The target is the ligand-binding domain of zebrafish (Danio rerio) ephrin type-B receptor 4b.

Target sequence: EEVLMNTKLETSDLRWTIYPSGDPEWEEMSGLDEEGNSVRTFQVCPMDSSVSHWLRTRFIPRHGASQVYVEIRFTMMECSAMPASFRTCKETFNLYYYQSDEDTASATHPAWMENPYSKVDTVAADFLLRRGGERKSNVKTVRVGPLSKKGFYLAFQTQGACMALLSVRVFFKKCPAVSR

Starting minibinder sequence: MKKLETIEEFKKELERVAKEADEMSLEELKEALEKFYEFVDENPEEVPPTFFSIIFRLQLKASFRR

Computed backbone of the complex, before any changes:
């Protein structure tokens, strides 16, 4: 297994891109994981599901991988813990990717939508955060591909899920050339 | 713990706790969160979305604090 990115190993801000900016918006901040380690987190609590809130990683060179695995550690608030006035709460988020031969993505390009982003999966939580809730986070691993360009971006999109990303680890499995 | 009765009391206390959360004990933080949730439940149309984003931040701190 070869690791292409691991947010737990970063010692400075991650410099990921958000859309839209405003209130609410995805915010990078220090947090704790289940083990008490200090980690860079991204948090958003949207109160209007008609607005998609996007978070895009930096460019990730694929290093020859035709597919990668994305391990996502996250928390998500149970909709019953939200104010009754927030009727459009969700308990999932969407994962997208966009591949490119150049690291040229900006706040306005690619457009923040499916096509040009390719949807990978709708990710649901196994454990939801309740008021007074447990120290539990979700770990999901999602396969992303096919990859053929020099690298790619990952994008996390919520449309009413109040959530935090605790870590993201991207890796691929090396297959010996003779094993086929 | 003293119940929050007005939006002004709620805002003042929320701002204080948000500033002081890392210095508060876990029990103090949990008690504060219970007060905030009670106010929100009793006044669902009065609490601006930005204040609930702060409550979410505090809930995360409480849930993952050792």
């Amino acid at each position: 297994e070869e690791v292409l990115m691991n947010t737990k190993l970063e010692t400075s801000d991650l410099r990921w891109t958000i859309y839209p900016s405003g209130d609410p918006e995805w915010e990078e901040m220090s947090g704790l994981d289940e083990e008490g380690n200090s980690v860079r987190t991204f948090q958003v609590c949207p109160m209007d599901s008609s607005v998609s809130h996007w978070l895009r990683t930096r460019f990730i060179p694929r290093h020859g991988a035709s597919q990668v695995y994305v391990e996502i550690r996250f928390t998500m608030m149970e909709c019953s813990a939200m104010p009754a006035s927030f009727r459009t709460c969700k308990e999932t988020f969407n994962l997208y990717y966009y591949q490119s031969d150049e690291d040229t993505a900006s706040a306005t390009h690619p457009a923040w939508m499916e096509n040009p982003y390719s949807k990978v999966d709708t990710v649901a939580a196994d454990f939801l955060l309740r008021r007074g809730g447990e120290r539990k986070s979700n770990v999901k691993t999602v396969r992303v591909g096919p990859l053929s360009k020099k690298g790619f971006y990952l994008a996390f999109q919520t449309q009413g899920a109040c959530m935090a990303l605790l870590s993201v680890r991207v890796f691929f499995k090396k297959c010996p050339a003779v094993s086929r | 713990m003293k119940k929050l009765e007005t939006i002004e009391e709620f805002k003042k206390e929320l701002e204080r706790v948000a500033k002081e959360a890392d210095e508060m004990s876990l029990e103090e933080l949990k008690e504060a969160l219970e007060k905030f949730y009670e106010f929100v439940d009793e006044n669902p149309e009065e609490v601006p979305p930005t204040f609930f984003s702060i409550i979410f931040r505090l809930q995360l701190k409480a849930s993952f604090r050792r």

All structures and binding effects here come from computed models of the complex, not from measurements.

The first mutant carries F64I in binder helix 3, where the phenylalanine lies against a broad target patch including L32, T75, K136 and L166. Its predicted affinity comes out about even with that of the starting design, which is kept. The isoleucine leaves that patch and rests on target R135, while binder L60 picks up target T75. Such adjustments may make up for the missing ring.

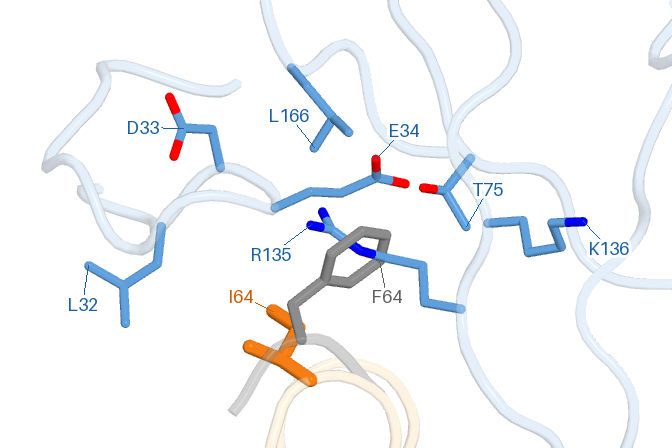
F64I near target L32, T75, R135 and L166, with the old side chain gray, the new one orange and target residues blue. Only one of the repeated predictions is pictured each time, with dashes for its possible hydrogen bonds; the discussion ignores those that don't recur across predictions.

P49G replaces a helix 3 proline that sits on target M47. Should this swap be made, recognition of the target is expected to continue much as before, so proline stays. Glycine only grazes target C45 and M47, which suggests that the proline's packing contributes little.

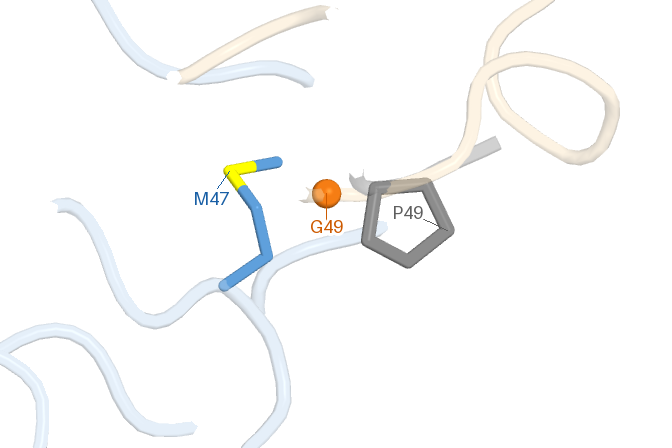
P49G beside target M47.

Q59E puts a charge in helix 3, where the glutamine leans on target L129 and R131. The swap seems to leave predicted affinity intact and is not carried forward. Glutamate keeps those contacts and hydrogen-bonds to the backbone of target G132. It forms no salt bridge with R131, so its similar shape may matter more than its charge.

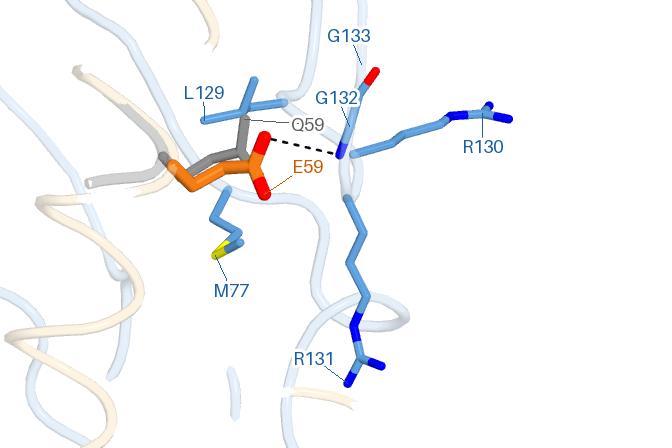
Q59E among target L129, R131 and G132.

S63E lengthens a helix 3 serine that only brushes target L129 and the G133 to R135 stretch. Set against the best design so far, this mutant comes out behind in predicted affinity. Glutamate meets target L129 and E134 and hydrogen-bonds to the R135 backbone, but binder F56, L60 and F64 each give up some packing. A larger residue here may unsettle the way the helix sits.

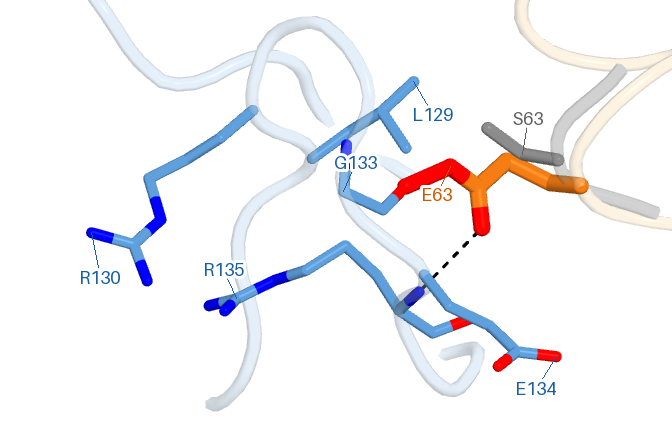
S63E with target L129, G133, E134 and R135.

D41E extends the helix 2 aspartate that forms a salt bridge with target R131. With this swap, recognition of the target is predicted to deteriorate. The salt bridge survives, and the glutamate also lies along R131, so the contacts do not explain the decline.

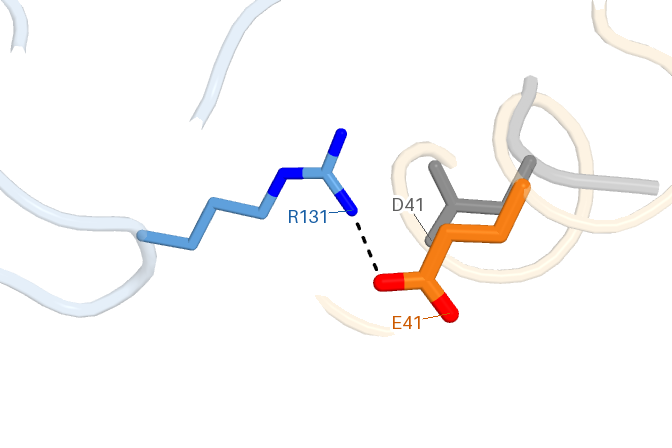
D41E beside target R131.

The next mutant pairs D41Q, at the same salt bridge, with F56L in helix 3, where the ring rests on target C45, M77, C162 and M163. Together they seem to diminish modelled affinity. Q41 turns to the backbone of target S80 and M82, and the binder's own E34 takes over pairing with target R131. L56 retains only C162 and M163. Either the rearranged salt bridge or the reduced hydrophobic packing could be responsible.

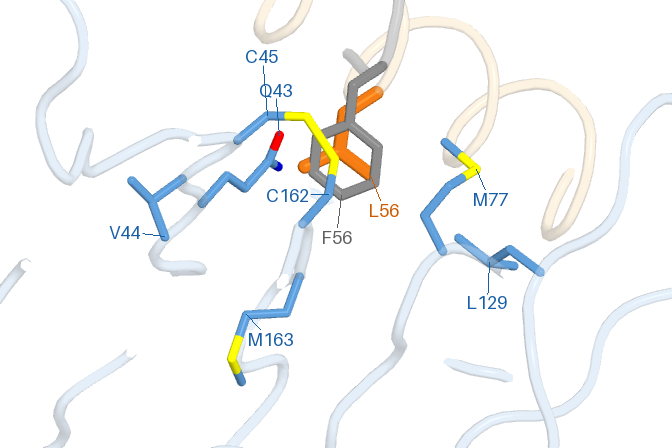
F56L among target C45, M77, C162 and M163.

P48K and R66Q come together. P48, in the loop before helix 3, has no lasting contact with the target, while the terminal R66 touches target G36 and lies near the positive charge of target R135. In predicted affinity this mutant comes out ahead, and it becomes the best design so far. K48 also stays clear of the target, and Q66 only skims target G132 to E134. Elsewhere, binder P49 gains target P24 and binder L60 gains target T75. Relief of charge repulsion is plausible, but so is a more adaptable loop, and neither swap can take the credit alone.

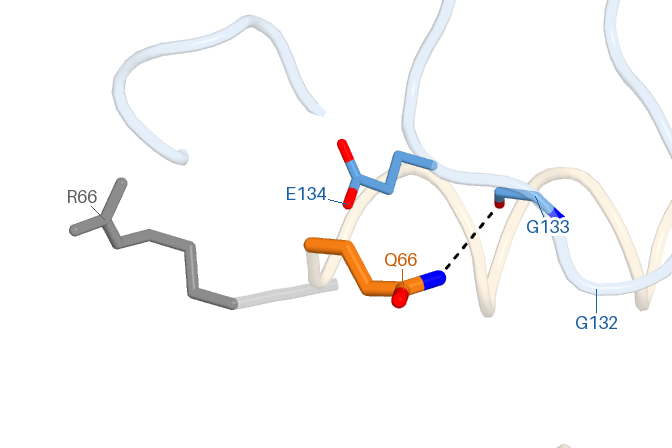
R66Q near target G132, G133 and E134, with the old binder laid onto the new pose.

On this new background, V40Y enlarges a helix 2 valine that touches target P83. Should it be made, modelled recognition of the target will deteriorate. The tyrosine still meets only P83, while binder F52 loses target M77 and binder L60 loses target T75. The extra bulk probably disturbs the surrounding fit without finding a new partner.

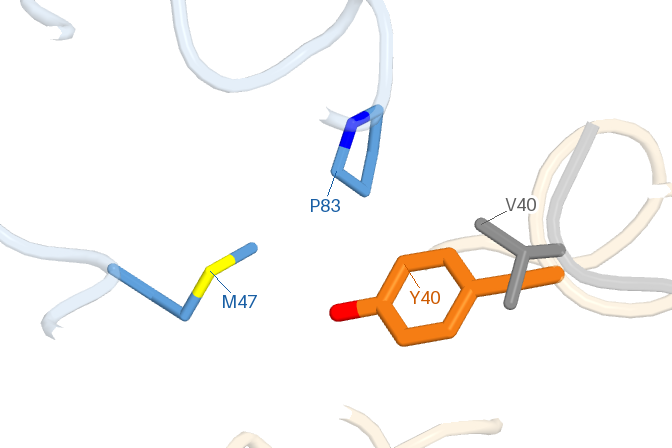
V40Y with target M47 and P83.

T50N alters a helix 3 threonine lying on target D23, and Q66R restores arginine at the terminus, where glutamine hardly reaches the target. The pair seems to leave computed affinity intact and is set aside. N50 stays on D23. R66 hydrogen-bonds to the backbone of target E35 and again lies near target R135. Since the like charges return at no evident cost, repulsion alone is a doubtful explanation for the earlier gain.

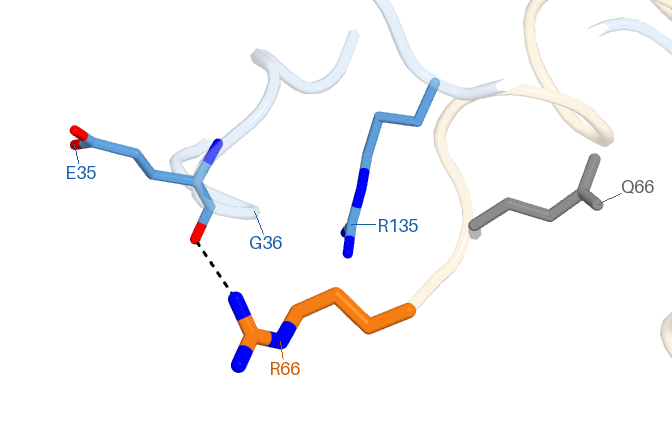
Q66R near target E35, G36 and R135, with the old binder superimposed on the new pose.

A62L changes a helix 3 alanine that makes no consistent contact with the target. Against the best design so far, its predicted affinity comes out about level, and alanine stays. Leucine reaches target G132, but binder P49 slips off target P24 and M47, so gains and losses may cancel.

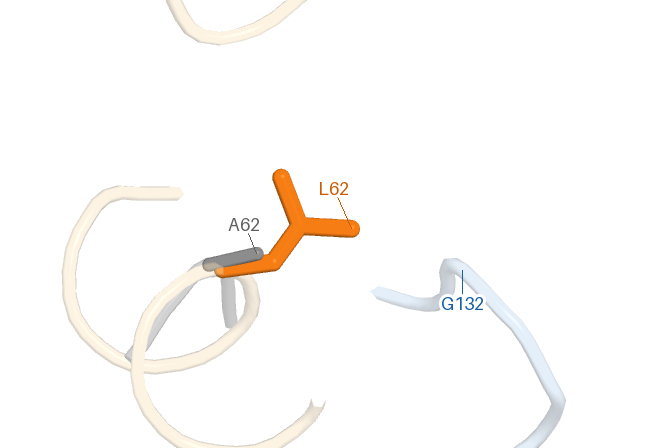
A62L beside target G132.

Q59Y places a ring where the glutamine touches target L129 and R131 and now hydrogen-bonds to the G132 backbone. With this swap, recognition of the target is expected to deteriorate sharply. Tyrosine keeps L129 but no longer lies on R131, and it bonds instead to the backbone of target R130 and G133. Binder F52 also loses target M77 and M82. The space beside this target loop seems too tight for a ring, whatever hydrogen bonds it offers.

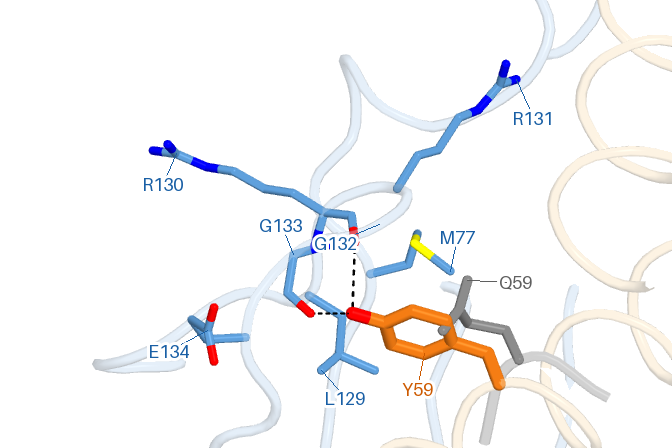
Q59Y against the target loop from L129 to E134.

Q59T shortens the same glutamine, beside target L129, R131 and G132, to a branched side chain. It seems to enhance predicted affinity slightly and joins the best design so far. Threonine keeps L129 and R131 and adds target M77, while binder Q66 now supplies a hydrogen bond to the G132 backbone. A compact residue probably lets the helix settle more comfortably against the loop.

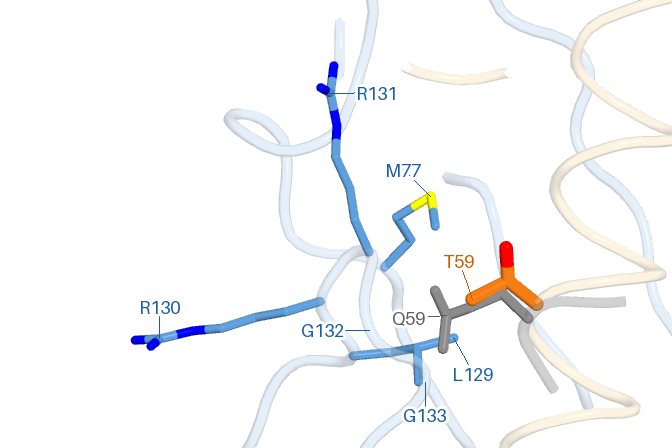
Q59T among target M77, L129, R131 and G132.

Y37W widens the helix 2 ring that lies against target R131. The modelled affinity of this mutant comes out even with the best design so far, so tyrosine remains. Tryptophan adds target M77 and P83 and a hydrogen bond to the R131 backbone, but binder T59 loses target L129 and binder L60 loses target Q43. What helix 2 gains, helix 3 may be giving back.

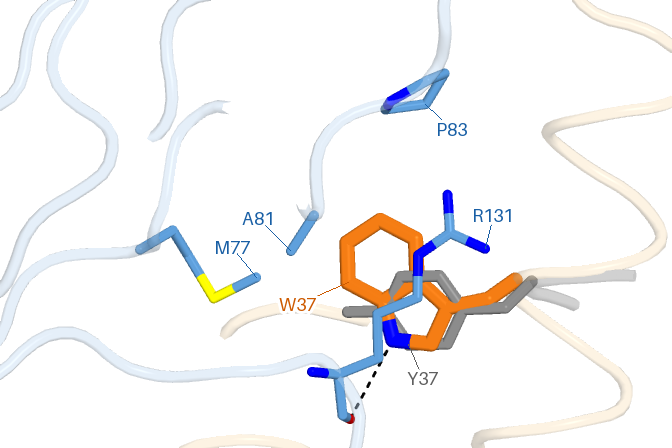
Y37W with target M77, P83 and R131.

F52I replaces a helix 3 ring surrounded by target C45, M47, M77, M82 and P83. Should this swap be made, recognition of the target is predicted to improve, and it is carried forward. Isoleucine keeps C45 and M47, releases the others and reaches target F86, while binder V47 comes to rest on target M47. The smaller branched shape apparently suits this hydrophobic patch better, even though it touches less of it.

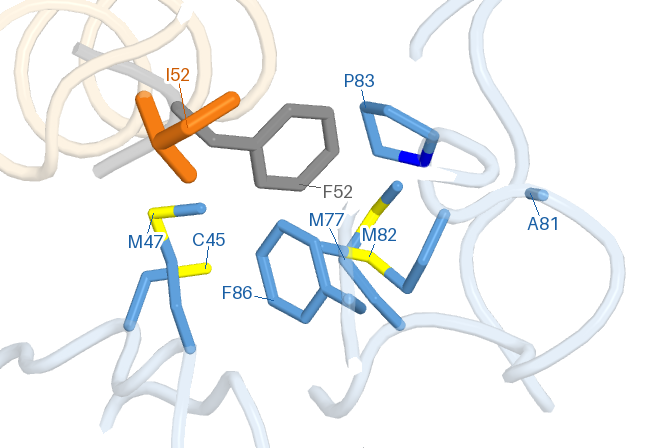
F52I among target C45, M47, M77, P83 and F86.

Y37F removes the hydroxyl from the ring on target R131, and A62V enlarges an alanine that now just grazes target G132 and G133. The two seem to leave predicted affinity intact, and neither is kept. F37 still lies on R131, and V62 touches G133. The hydroxyl therefore looks dispensable.

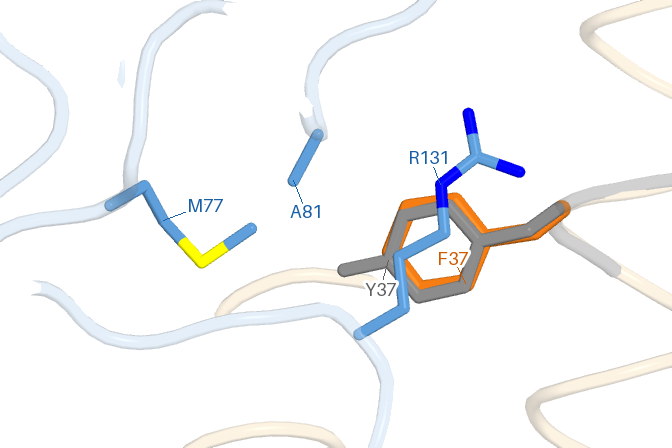
Y37F with target M77, A81 and R131.

Y37D trades that same ring on target R131 for a short acid. Set against the best design so far, the mutant comes out far behind in predicted affinity. Aspartate touches R131 and hydrogen-bonds to the backbone of target G132, but makes no salt bridge. The whole binder shifts, and its V40 leaves target P83. Since tyrosine, phenylalanine and tryptophan all serve here, an aromatic face against the arginine probably helps hold the binder in place.

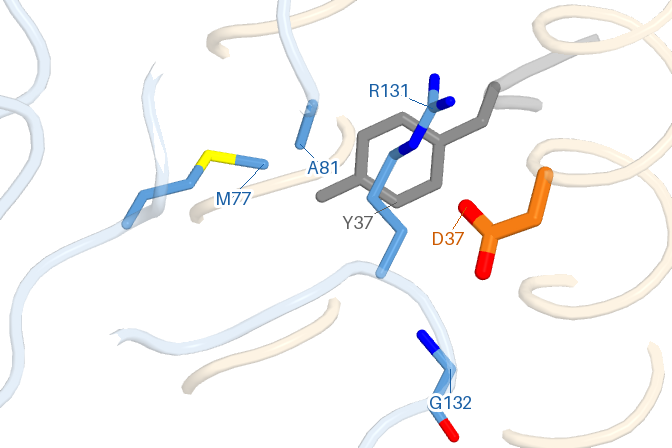
Y37D near target M77, R131 and G132.

F56L now comes alone, replacing the ring that sits on target V44, C45, M77, C162 and M163. It seems to diminish computed affinity greatly. Leucine touches only target M77 and M82, and the binder moves to a different pose. The phenylalanine likely acts as an anchor, filling a site that leucine, though also hydrophobic, cannot span.

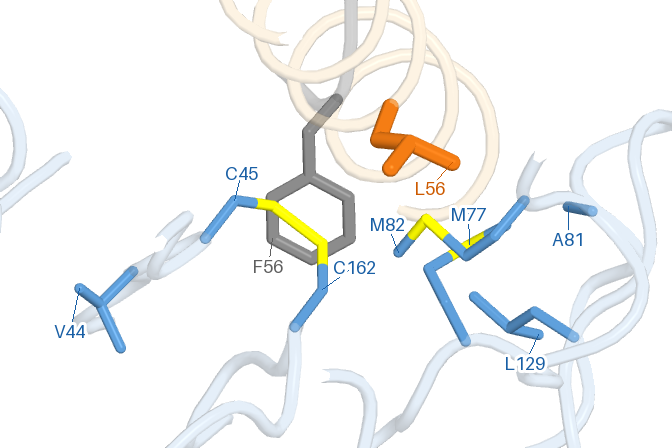
F56L with target V44, C45, M77, M82 and C162.

T50F puts a ring on the helix 3 position whose backbone now hydrogen-bonds to target D23. With it, recognition of the target is expected to continue essentially unaltered, and threonine stays. The same hydrogen bond persists, and because it comes from the binder's main chain, the side chain probably matters little.

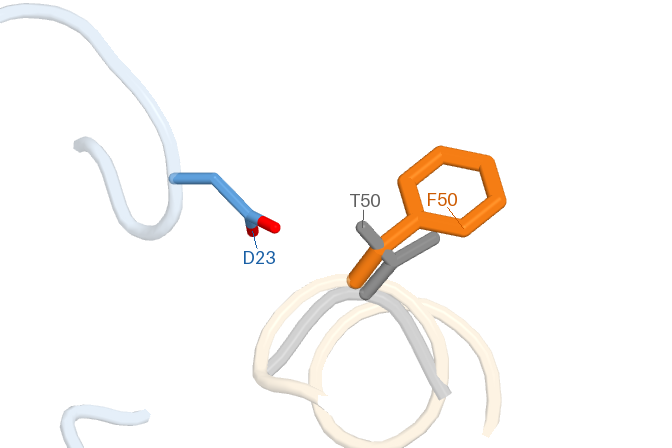
T50F beside target D23.

T50N returns at that position by target D23, this time with S63W, which replaces a serine now nestled against target G133 and hydrogen-bonded to its backbone. In predicted affinity the mutant comes out behind the best design so far. N50 touches D23 without the backbone hydrogen bond. W63 leaves G133 and spreads over target T75, L129, R135 to S137 and L166, while binder I52 loses target C45. Crowding at position 63 would agree with S63E, though the two swaps are not separated here.

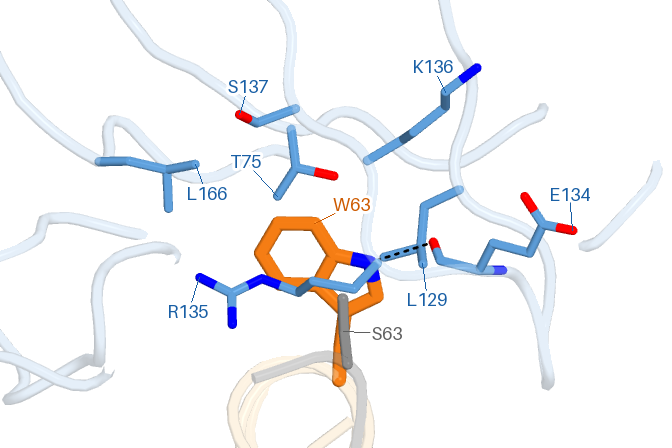
S63W among target T75, L129, E134, R135 and L166.

The best design overall carries P48K, F52I, Q59T and R66Q. It is predicted to bind far better than the starting design, and its interface is modelled with confidence.

Final sequence: MKKLETIEEFKKELERVAKEADEMSLEELKEALEKFYEFVDENPEEVKPTFISIIFRLTLKASFRQ

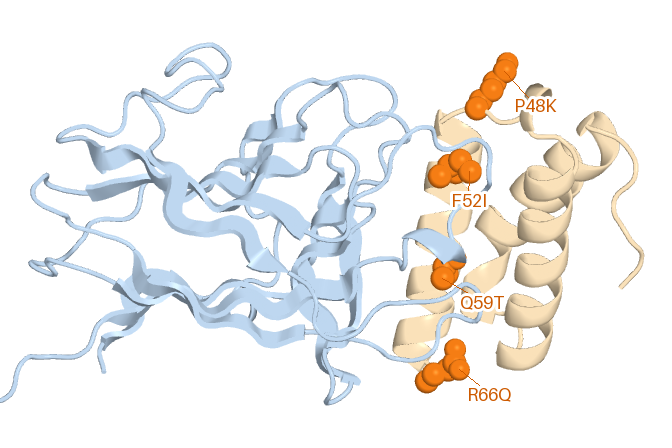
The whole final complex, with the target pale blue, the binder pale orange and the side chains that differ from the start as orange spheres.

For this target, the predictions favor a binder whose helix 3 presents a well-fitted hydrophobic face. Position 56 wants phenylalanine against target V44, C45, M77, C162 and M163, while position 52 does better with isoleucine against target C45, M47 and F86. Binder L60 and F64 extend that face toward target A164 and L166, although 64 tolerates isoleucine. From helix 2, the models favor an aromatic ring at 37 and aspartate at 41, both engaging target R131, with a compact valine at 40 on target P83.

Along the target loop from L129 to G133, small polar side chains fare best: threonine, by a slight margin, at binder position 59 and serine at 63. Lysine at 48 and glutamine at 66 are supported only as a pair, and positions 49, 50 and 62 show little preference among the residues tried. The predictions argue against losing the rings at 37 and 56, lengthening the acid at 41, or adding bulk at 40, 59 and 63, even where a larger residue brings new contacts.